The starting design is a helical minibinder of 93 residues, set against a c-type cytochrome from Sphingobacterium.

Target: MTVLNVSYTNFSKALFETKCSSCHATGRSASGRWTFSGYISVKDNIAKINNAVLVTKSMPLGSSLSAKEIELLDAWIKRNSPEN

Starting binder: SRMFEIMAGVSKYLLRNNEKPSDSILEMIFETHKELVRHADLDDPKGKELLMDLQYILLEEASPEKLREVAEELKKKPSLAGYAQSIENKLAN

Predicted starting complex, target first:
Amino acid sequence: MTVLNVSYTNFSKALFETKCSSCHATGRSASGRWTFSGYISVKDNIAKINNAVLVTKSMPLGSSLSAKEIELLDAWIKRNSPEN
Amino acid sequence: SRMFEIMAGVSKYLLRNNEKPSDSILEMIFETHKELVRHADLDDPKGKELLMDLQYILLEEASPEKLREVAEELKKKPSLAGYAQSIENKLAN
């Protein structure tokens, strides 16, 4: 996928499963801040995700996104975070 | 330790219920995070989980000065450099 066709299903789902779900999935400690439970929950919390991951870069804890992951996530959000 | 167990409960409660700590609880969170970094076996998953939970709250609530102290303690352990980087990123942005 490219910055022109990036979507939840072809990119962001796997990124969030890899980087976020251990703390933000339903029942995990950080789920109260926002819950990762699928596309709708991500879409509802996109402003928080953008701020923490792309603006302040304080998340994920203990790891980082590669330059390509940052580029694709930013493009996805700027395309209004399409599911497909 | 008993303090780590108590603070694990406190931090999970705050995070799960989307609540902010009082100033005194925030200070306990800061000190407990420091004790974990200095003394805990962070190969233990429960210790690592507590570290992450406390750091999440610190990132949200601690002053920039306290965050700098947190980052400096983390940098003393090479295995925790990624956690220090998360704090330094917030301070820079």

The binder's first helix and following loop lie against target residues G27, S29 and R33. Helix 3 crosses the site, with binder Y56 among target H24, A30, R33 and M59, while helix 5 and the tail follow the target from T56 to G62.

All structures and binding effects here are computed, not measured. Each round mutates the parent, the best binder so far.

## Round 1

Binder E19 hydrogen-bonds through its backbone to target R33, Y56 rests on target H24, A30, R33 and M59, and E60 forms a salt bridge with R33. Is E19L/Y56L/E60Y worth synthesizing for tighter binding?

Prediction: No, it probably binds far worse. No reliable pose emerges. Losing both an aromatic ring and a negative charge beside target R33 is a plausible cause.

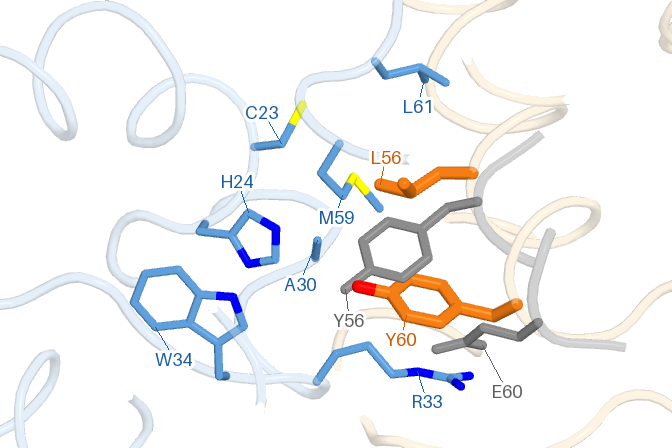
Y56L/E60Y near target H24, A30, R33 and M59, with old side chains gray, new ones orange and target residues blue. Dashes in these pictures mark polar contacts in a single prediction; the text goes by what most predictions agree on, which may be fewer bonds.

## Round 2

Binder R16 hydrogen-bonds to the backbone of target G27 and leans on S29, while Y56 occupies the middle of the site. Had R16Q/Y56L been made, would the binder hold on more firmly?

Prediction: No, less firmly. Its placement is uncertain. Leucine is shorter than tyrosine and may leave that central space underfilled, though the pair hides each mutation's share.

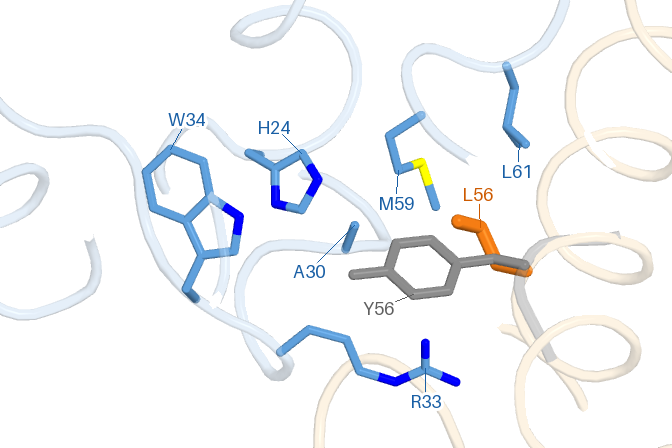
Y56L beside target H24, A30, R33 and M59.

## Round 3

Binder L15 lies against target S29 and R33, E60 pairs with R33, and N93 touches target T56. Would L15T/E60D/N93S make binding worse or better?

Prediction: Far worse. The complex cannot be modelled with confidence. All three side chains shrink, and aspartate, though still negative, may fall short of target R33.

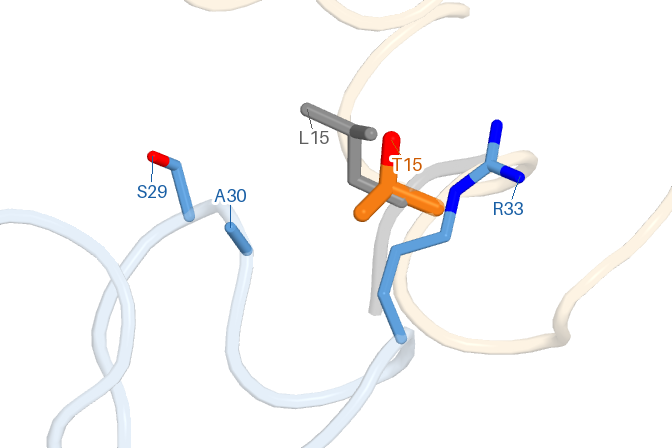
L15T with target S29, A30 and R33.

## Round 4

Binder R16 and N89 hydrogen-bond to the target backbone at G27 and K57, respectively. If R16L/N89S were made, would binding suffer?

Prediction: Yes, it would suffer. No dependable pose is found. Leucine's side chain cannot hydrogen-bond and serine has less reach than asparagine, so both edges of the interface may loosen.

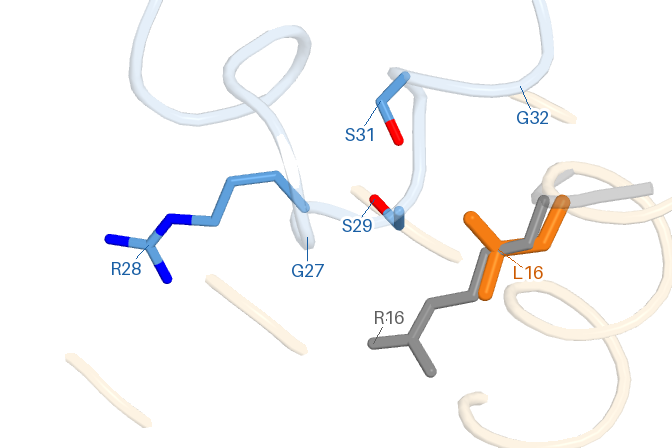
R16L near target G27, R28 and S29.

## Round 5

Binder R16 reaches target G27 and S29, and E60 pairs with target R33. Binder S86 sits against target S58 and hydrogen-bonds to the P60 backbone. Is R16Y/E60Y/S86R worth making?

Prediction: No, it probably binds far worse. The pose is unresolved. Tyrosine cannot supply the salt bridge, and arginine may be too bulky where serine fitted.

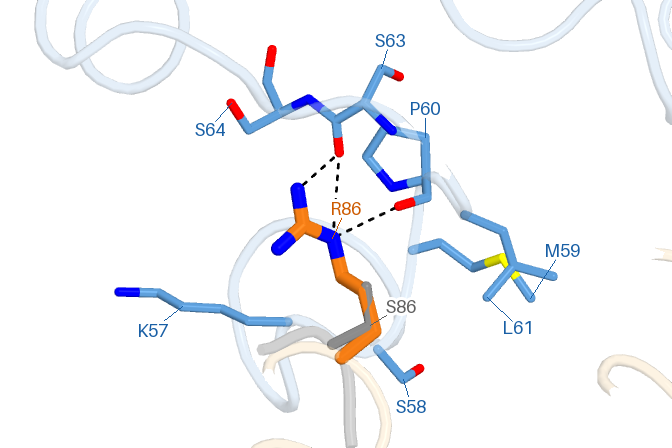
S86R along target S58, M59, P60 and L61.

## Round 6

Binder R16 contacts target G27 and S29, and M52 rests on target L61. With R16Q/M52K, would the binder grip more firmly?

Prediction: Yes, more firmly, and this becomes the parent. Q16 stays against target S29 without the G27 hydrogen bond, and K52 still meets L61, presumably through its hydrocarbon stem. These contacts do not explain the gain. Since R16Q also appears in round 2, suspicion for that loss shifts toward Y56L.

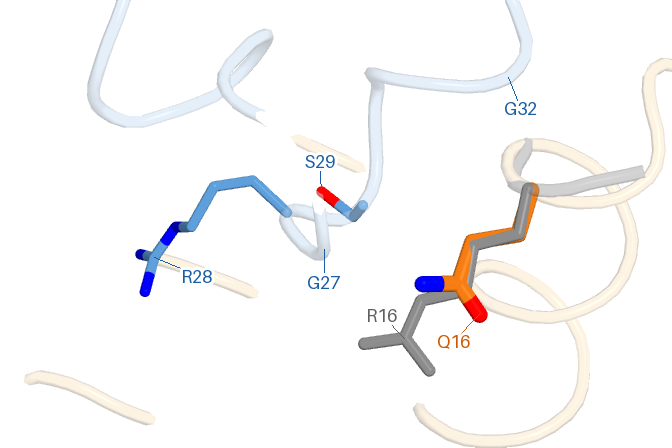
R16Q beside target G27, R28 and S29.

## Round 7

Binder N18 hydrogen-bonds to target R33, and Y83 covers target L61 and G62. Hypothetically, would N18S/Y83S weaken or strengthen binding?

Prediction: It would weaken it greatly. The binder has no convincing placement. Serine offers neither asparagine's reach nor tyrosine's broad face, so support may fall away on both sides of the site.

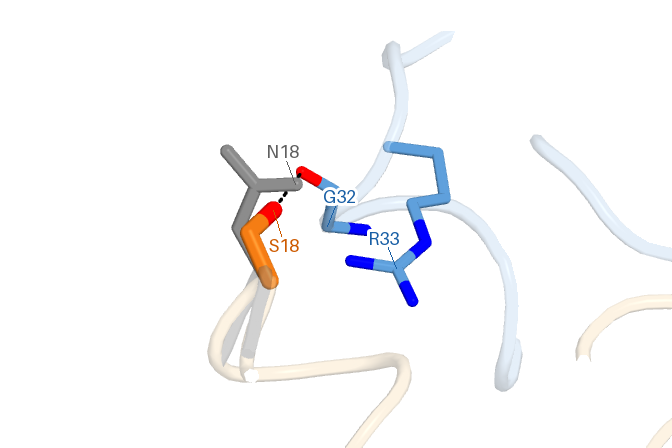
N18S next to target G32 and R33.

## Round 8

Binder Y56 nestles among target H24, A30, R33 and M59, while S86 meets target S58 and the P60 backbone. Would binding suffer under Y56H/S86D?

Prediction: Yes, severely. The docking is uncertain. Histidine is smaller and more polar than tyrosine, and aspartate would ordinarily have no hydrogen to donate to a backbone carbonyl; either could matter.

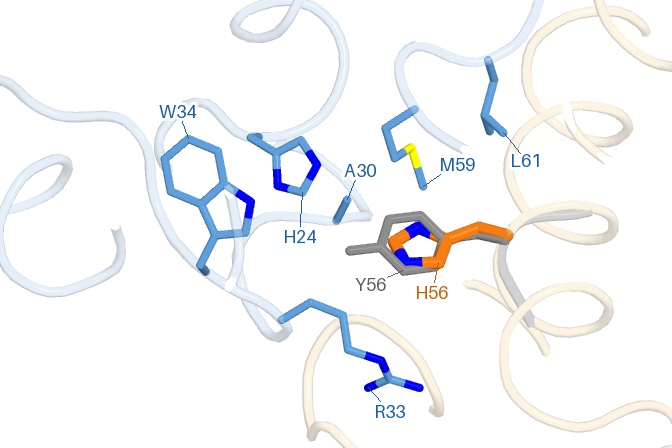
Y56H near target H24, A30, R33 and M59, with the variant laid onto the earlier design's pose.

## Round 9

Binder L59 touches target S58, and its neighbor E60 forms the salt bridge with target R33. Does L59R/E60D merit synthesis as a tighter binder?

Prediction: No, it probably binds far worse. No trustworthy pose results. The acid is shortened just as a positive charge arrives next door, which could disrupt pairing with target R33.

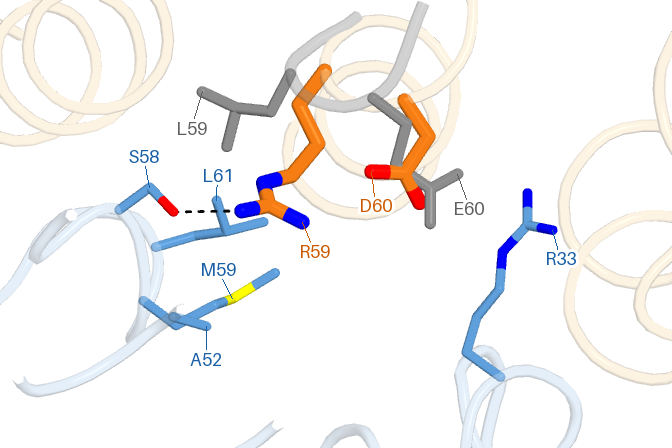
L59R/E60D with target R33, S58 and M59.

## Round 10

Binder L15 presses on target S29 and R33, with a backbone hydrogen bond to R33, and N93 touches target V55 and T56. Had L15N/N93Q been introduced, would the hold be firmer?

Prediction: No, much less firm. The pose is again doubtful. As in round 3, a polar residue replaces L15, suggesting that nonpolar packing matters here, although position 93 changes both times too.

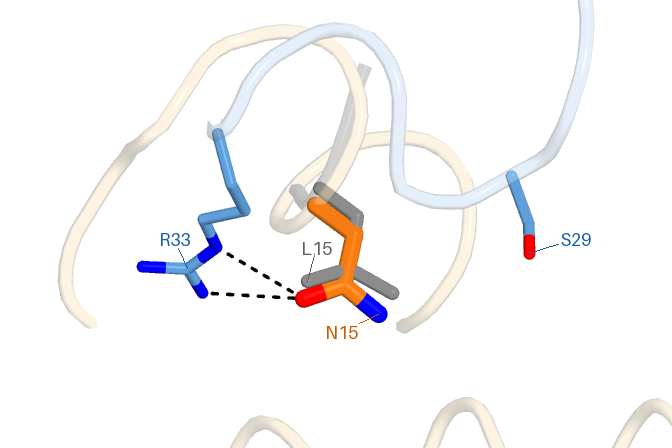
L15N beside target S29 and R33.

## Round 11

Binder Y56 contacts target H24, A30, R33 and M59, whereas K90 only grazes target T56 and S58. Would Y56M/K90Q leave binding better or worse?

Prediction: Far worse. M56 touches target A30, M59 and L61 but leaves H24 and R33, and binder L15 and E19 lose their backbone hydrogen bonds to R33. Q90 settles against target S58 and makes a backbone bond with T56. The tyrosine ring may normally hold R33 in place for its other partners.

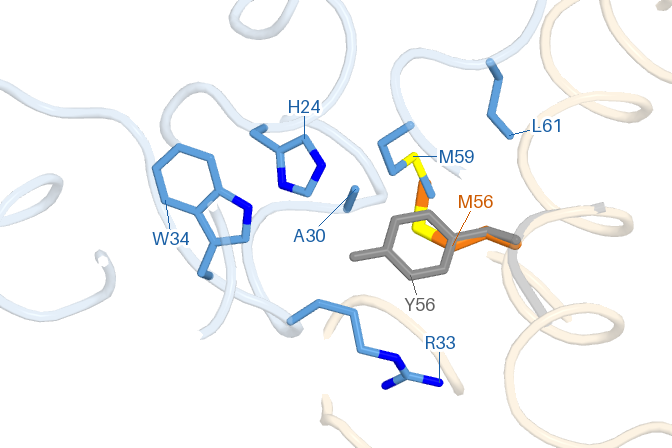
Y56M among target H24, A30, R33, M59 and L61.

## Round 12

Binder K12 just brushes target S29, and Y56 bridges target H24, A30, R33 and M59. If K12A/Y56L were made, would binding be harmed?

Prediction: Yes, badly. No clear pose is obtained. With K12 making so little contact, the lost ring is the likelier cause, consistent with the earlier Y56L variants.

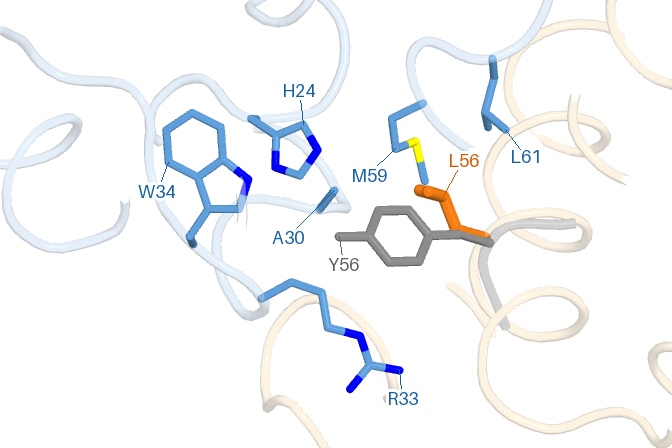
Y56L facing target H24, A30, R33 and M59.

## Round 13

Binder L14 hydrogen-bonds through its backbone to target R33, which also lies against binder Y56. Is L14M/Y56F a good candidate for tighter binding?

Prediction: No, it probably binds far worse. Its position on the target is uncertain. Phenylalanine keeps the ring, so tyrosine's hydroxyl may matter, though no hydrogen bond is identified for it. L14M could instead disturb the binder's own packing.

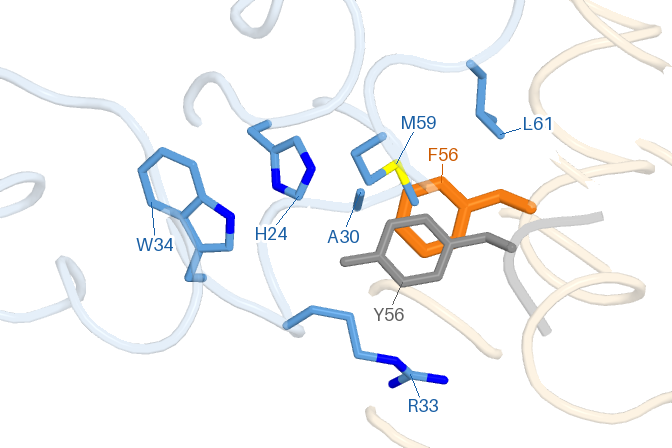
Y56F near target H24, A30, R33 and M59.

## Round 14

Binder E19 makes a backbone hydrogen bond to target R33, and N93 rests on target V55 and T56. Would E19R/N93D give a firmer hold?

Prediction: No, a much weaker one. R19 keeps the backbone bond, D93 retains only target T56, and binder Q16 gains a hydrogen bond to the target G27 backbone. These small shifts hardly explain the loss, though repulsion between binder R19 and target R33 is possible.

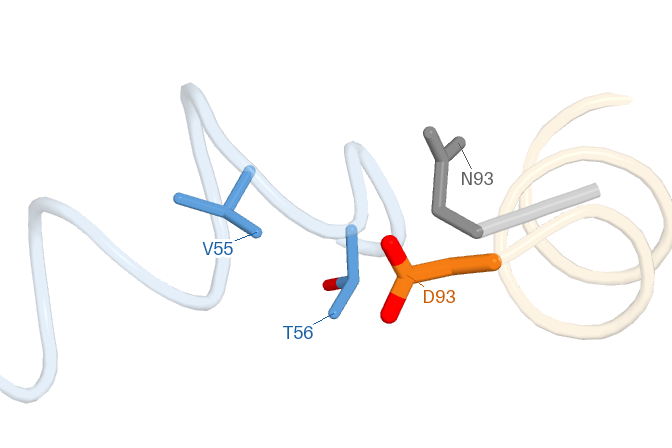
N93D beside target V55 and T56.

## Round 15

Binder Q55 touches target L61, while S86 lies on target S58 and hydrogen-bonds to the P60 backbone. Would Q55L/S86N make binding worse or better?

Prediction: Better, and both mutations pass into the parent. L55 stays on target L61, which binder Y56 now touches as well. N86 keeps serine's contacts, adds packing on L61 and hydrogen-bonds to the target G62 backbone. Leucine likely suits the nonpolar L61 and the amide suits the exposed backbone, but neither can be credited separately.

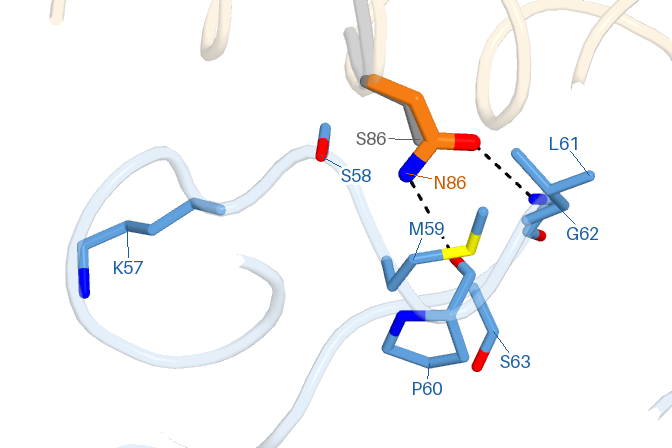
S86N along target S58, P60, L61 and G62.

## Round 16

Binder E19 meets target R33 through a backbone hydrogen bond, while binder K20 and H33 have no lasting target contact. Would binding suffer with E19L/K20E/H33Q?

Prediction: No, it would improve, making this the new parent. L19 keeps the backbone bond, and E20 and Q33 still have no stable contact. Elsewhere, binder K12 gains a hydrogen bond to target S29 and N86 gains one to the S58 backbone, while binder E49 loses a salt bridge with target R28.

The benefit may be indirect, through a small shift in seating. Its shared E19L also suggests that the other mutations drove the loss in round 1.

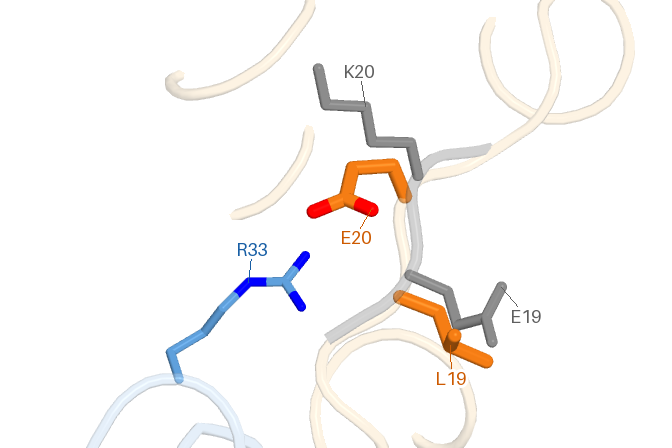
E19L/K20E near target R33.

## Round 17

Binder N86 hydrogen-bonds to the target backbone at S58, P60 and G62 and lies against S58 and L61. Binder K90 skims target T56 and S58. Is N86L/K90S worth synthesizing?

Prediction: No, it probably binds far worse. L86 keeps the packing but none of the hydrogen bonds, and binder K12 loses its bond to target S29. S90 makes a backbone bond with target T56, and binder N93 picks up V55. Since leucine is close to asparagine in size, the missing amide is the likeliest explanation.

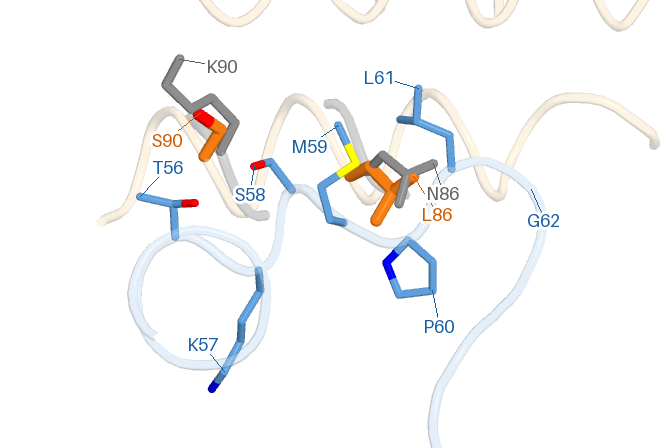
N86L/K90S with target T56, S58, P60, L61 and G62.

## Round 18

Binder N18 rests on target G32 and hydrogen-bonds to R33, while N93 touches target T56. Had N18Y/N93F been made, would the binder hold more firmly?

Prediction: No, far less firmly. Y18 lies against target G32 and R33 without the hydrogen bond, and F93 covers target V55 and T56. The extra aromatic packing apparently fails to replace the polar contact, though either mutation may contribute.

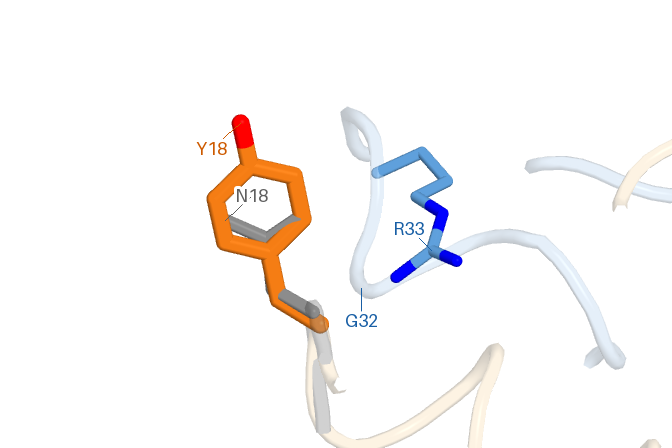
N18Y beside target G32 and R33.

## The resulting design

The best design is the parent from round 16, carrying R16Q/E19L/K20E/H33Q/M52K/Q55L/S86N. It is predicted to bind far better than the start, with a confidently modelled interface.

Final binder: SRMFEIMAGVSKYLLQNNLEPSDSILEMIFETQKELVRHADLDDPKGKELLKDLLYILLEEASPEKLREVAEELKKKPSLAGYAQNIENKLAN

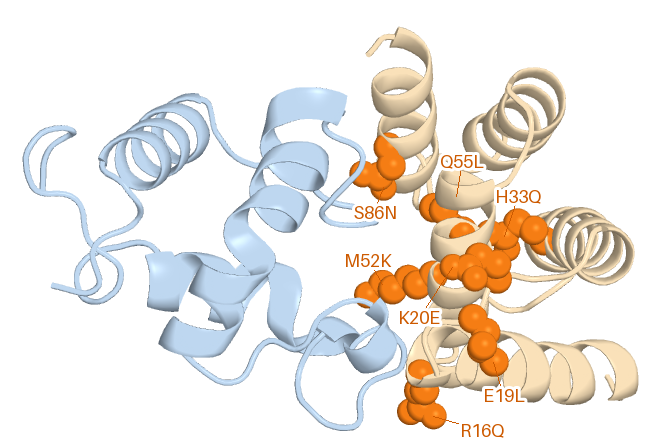
The whole final complex, with the target pale blue, the binder pale orange and side chains that differ from the start as orange spheres.

## What this target wants

Every round changes several residues, so preferences at single positions remain inferences. The predictions favor surrounding target R33 with binder Y56, a full-length glutamate at 60, an asparagine at 18 and leucine at 15. Binder positions 14 and 19 bond to it through their backbones, and leucine is acceptable at 19. Nearby, binder K12, Q16 and D53 supply polar partners for target S29.

Across the site, the predictions favor covering target L61 with hydrocarbon surface from binder K52, L55, Y56 and Y83. The target backbone from K57 to G62 suits neutral amides, with binder N86 bonding to S58, P60 and G62, and N89 to K57.

Modelled binding falls in every variant that replaces binder Y56, even with phenylalanine, or that alters L15, N18, E60 or N93. The predictions also discourage arginine at 19 and charged or purely nonpolar side chains at 86. They favor keeping the partners of target R33 intact while refining the fit around L61 and its neighboring backbone.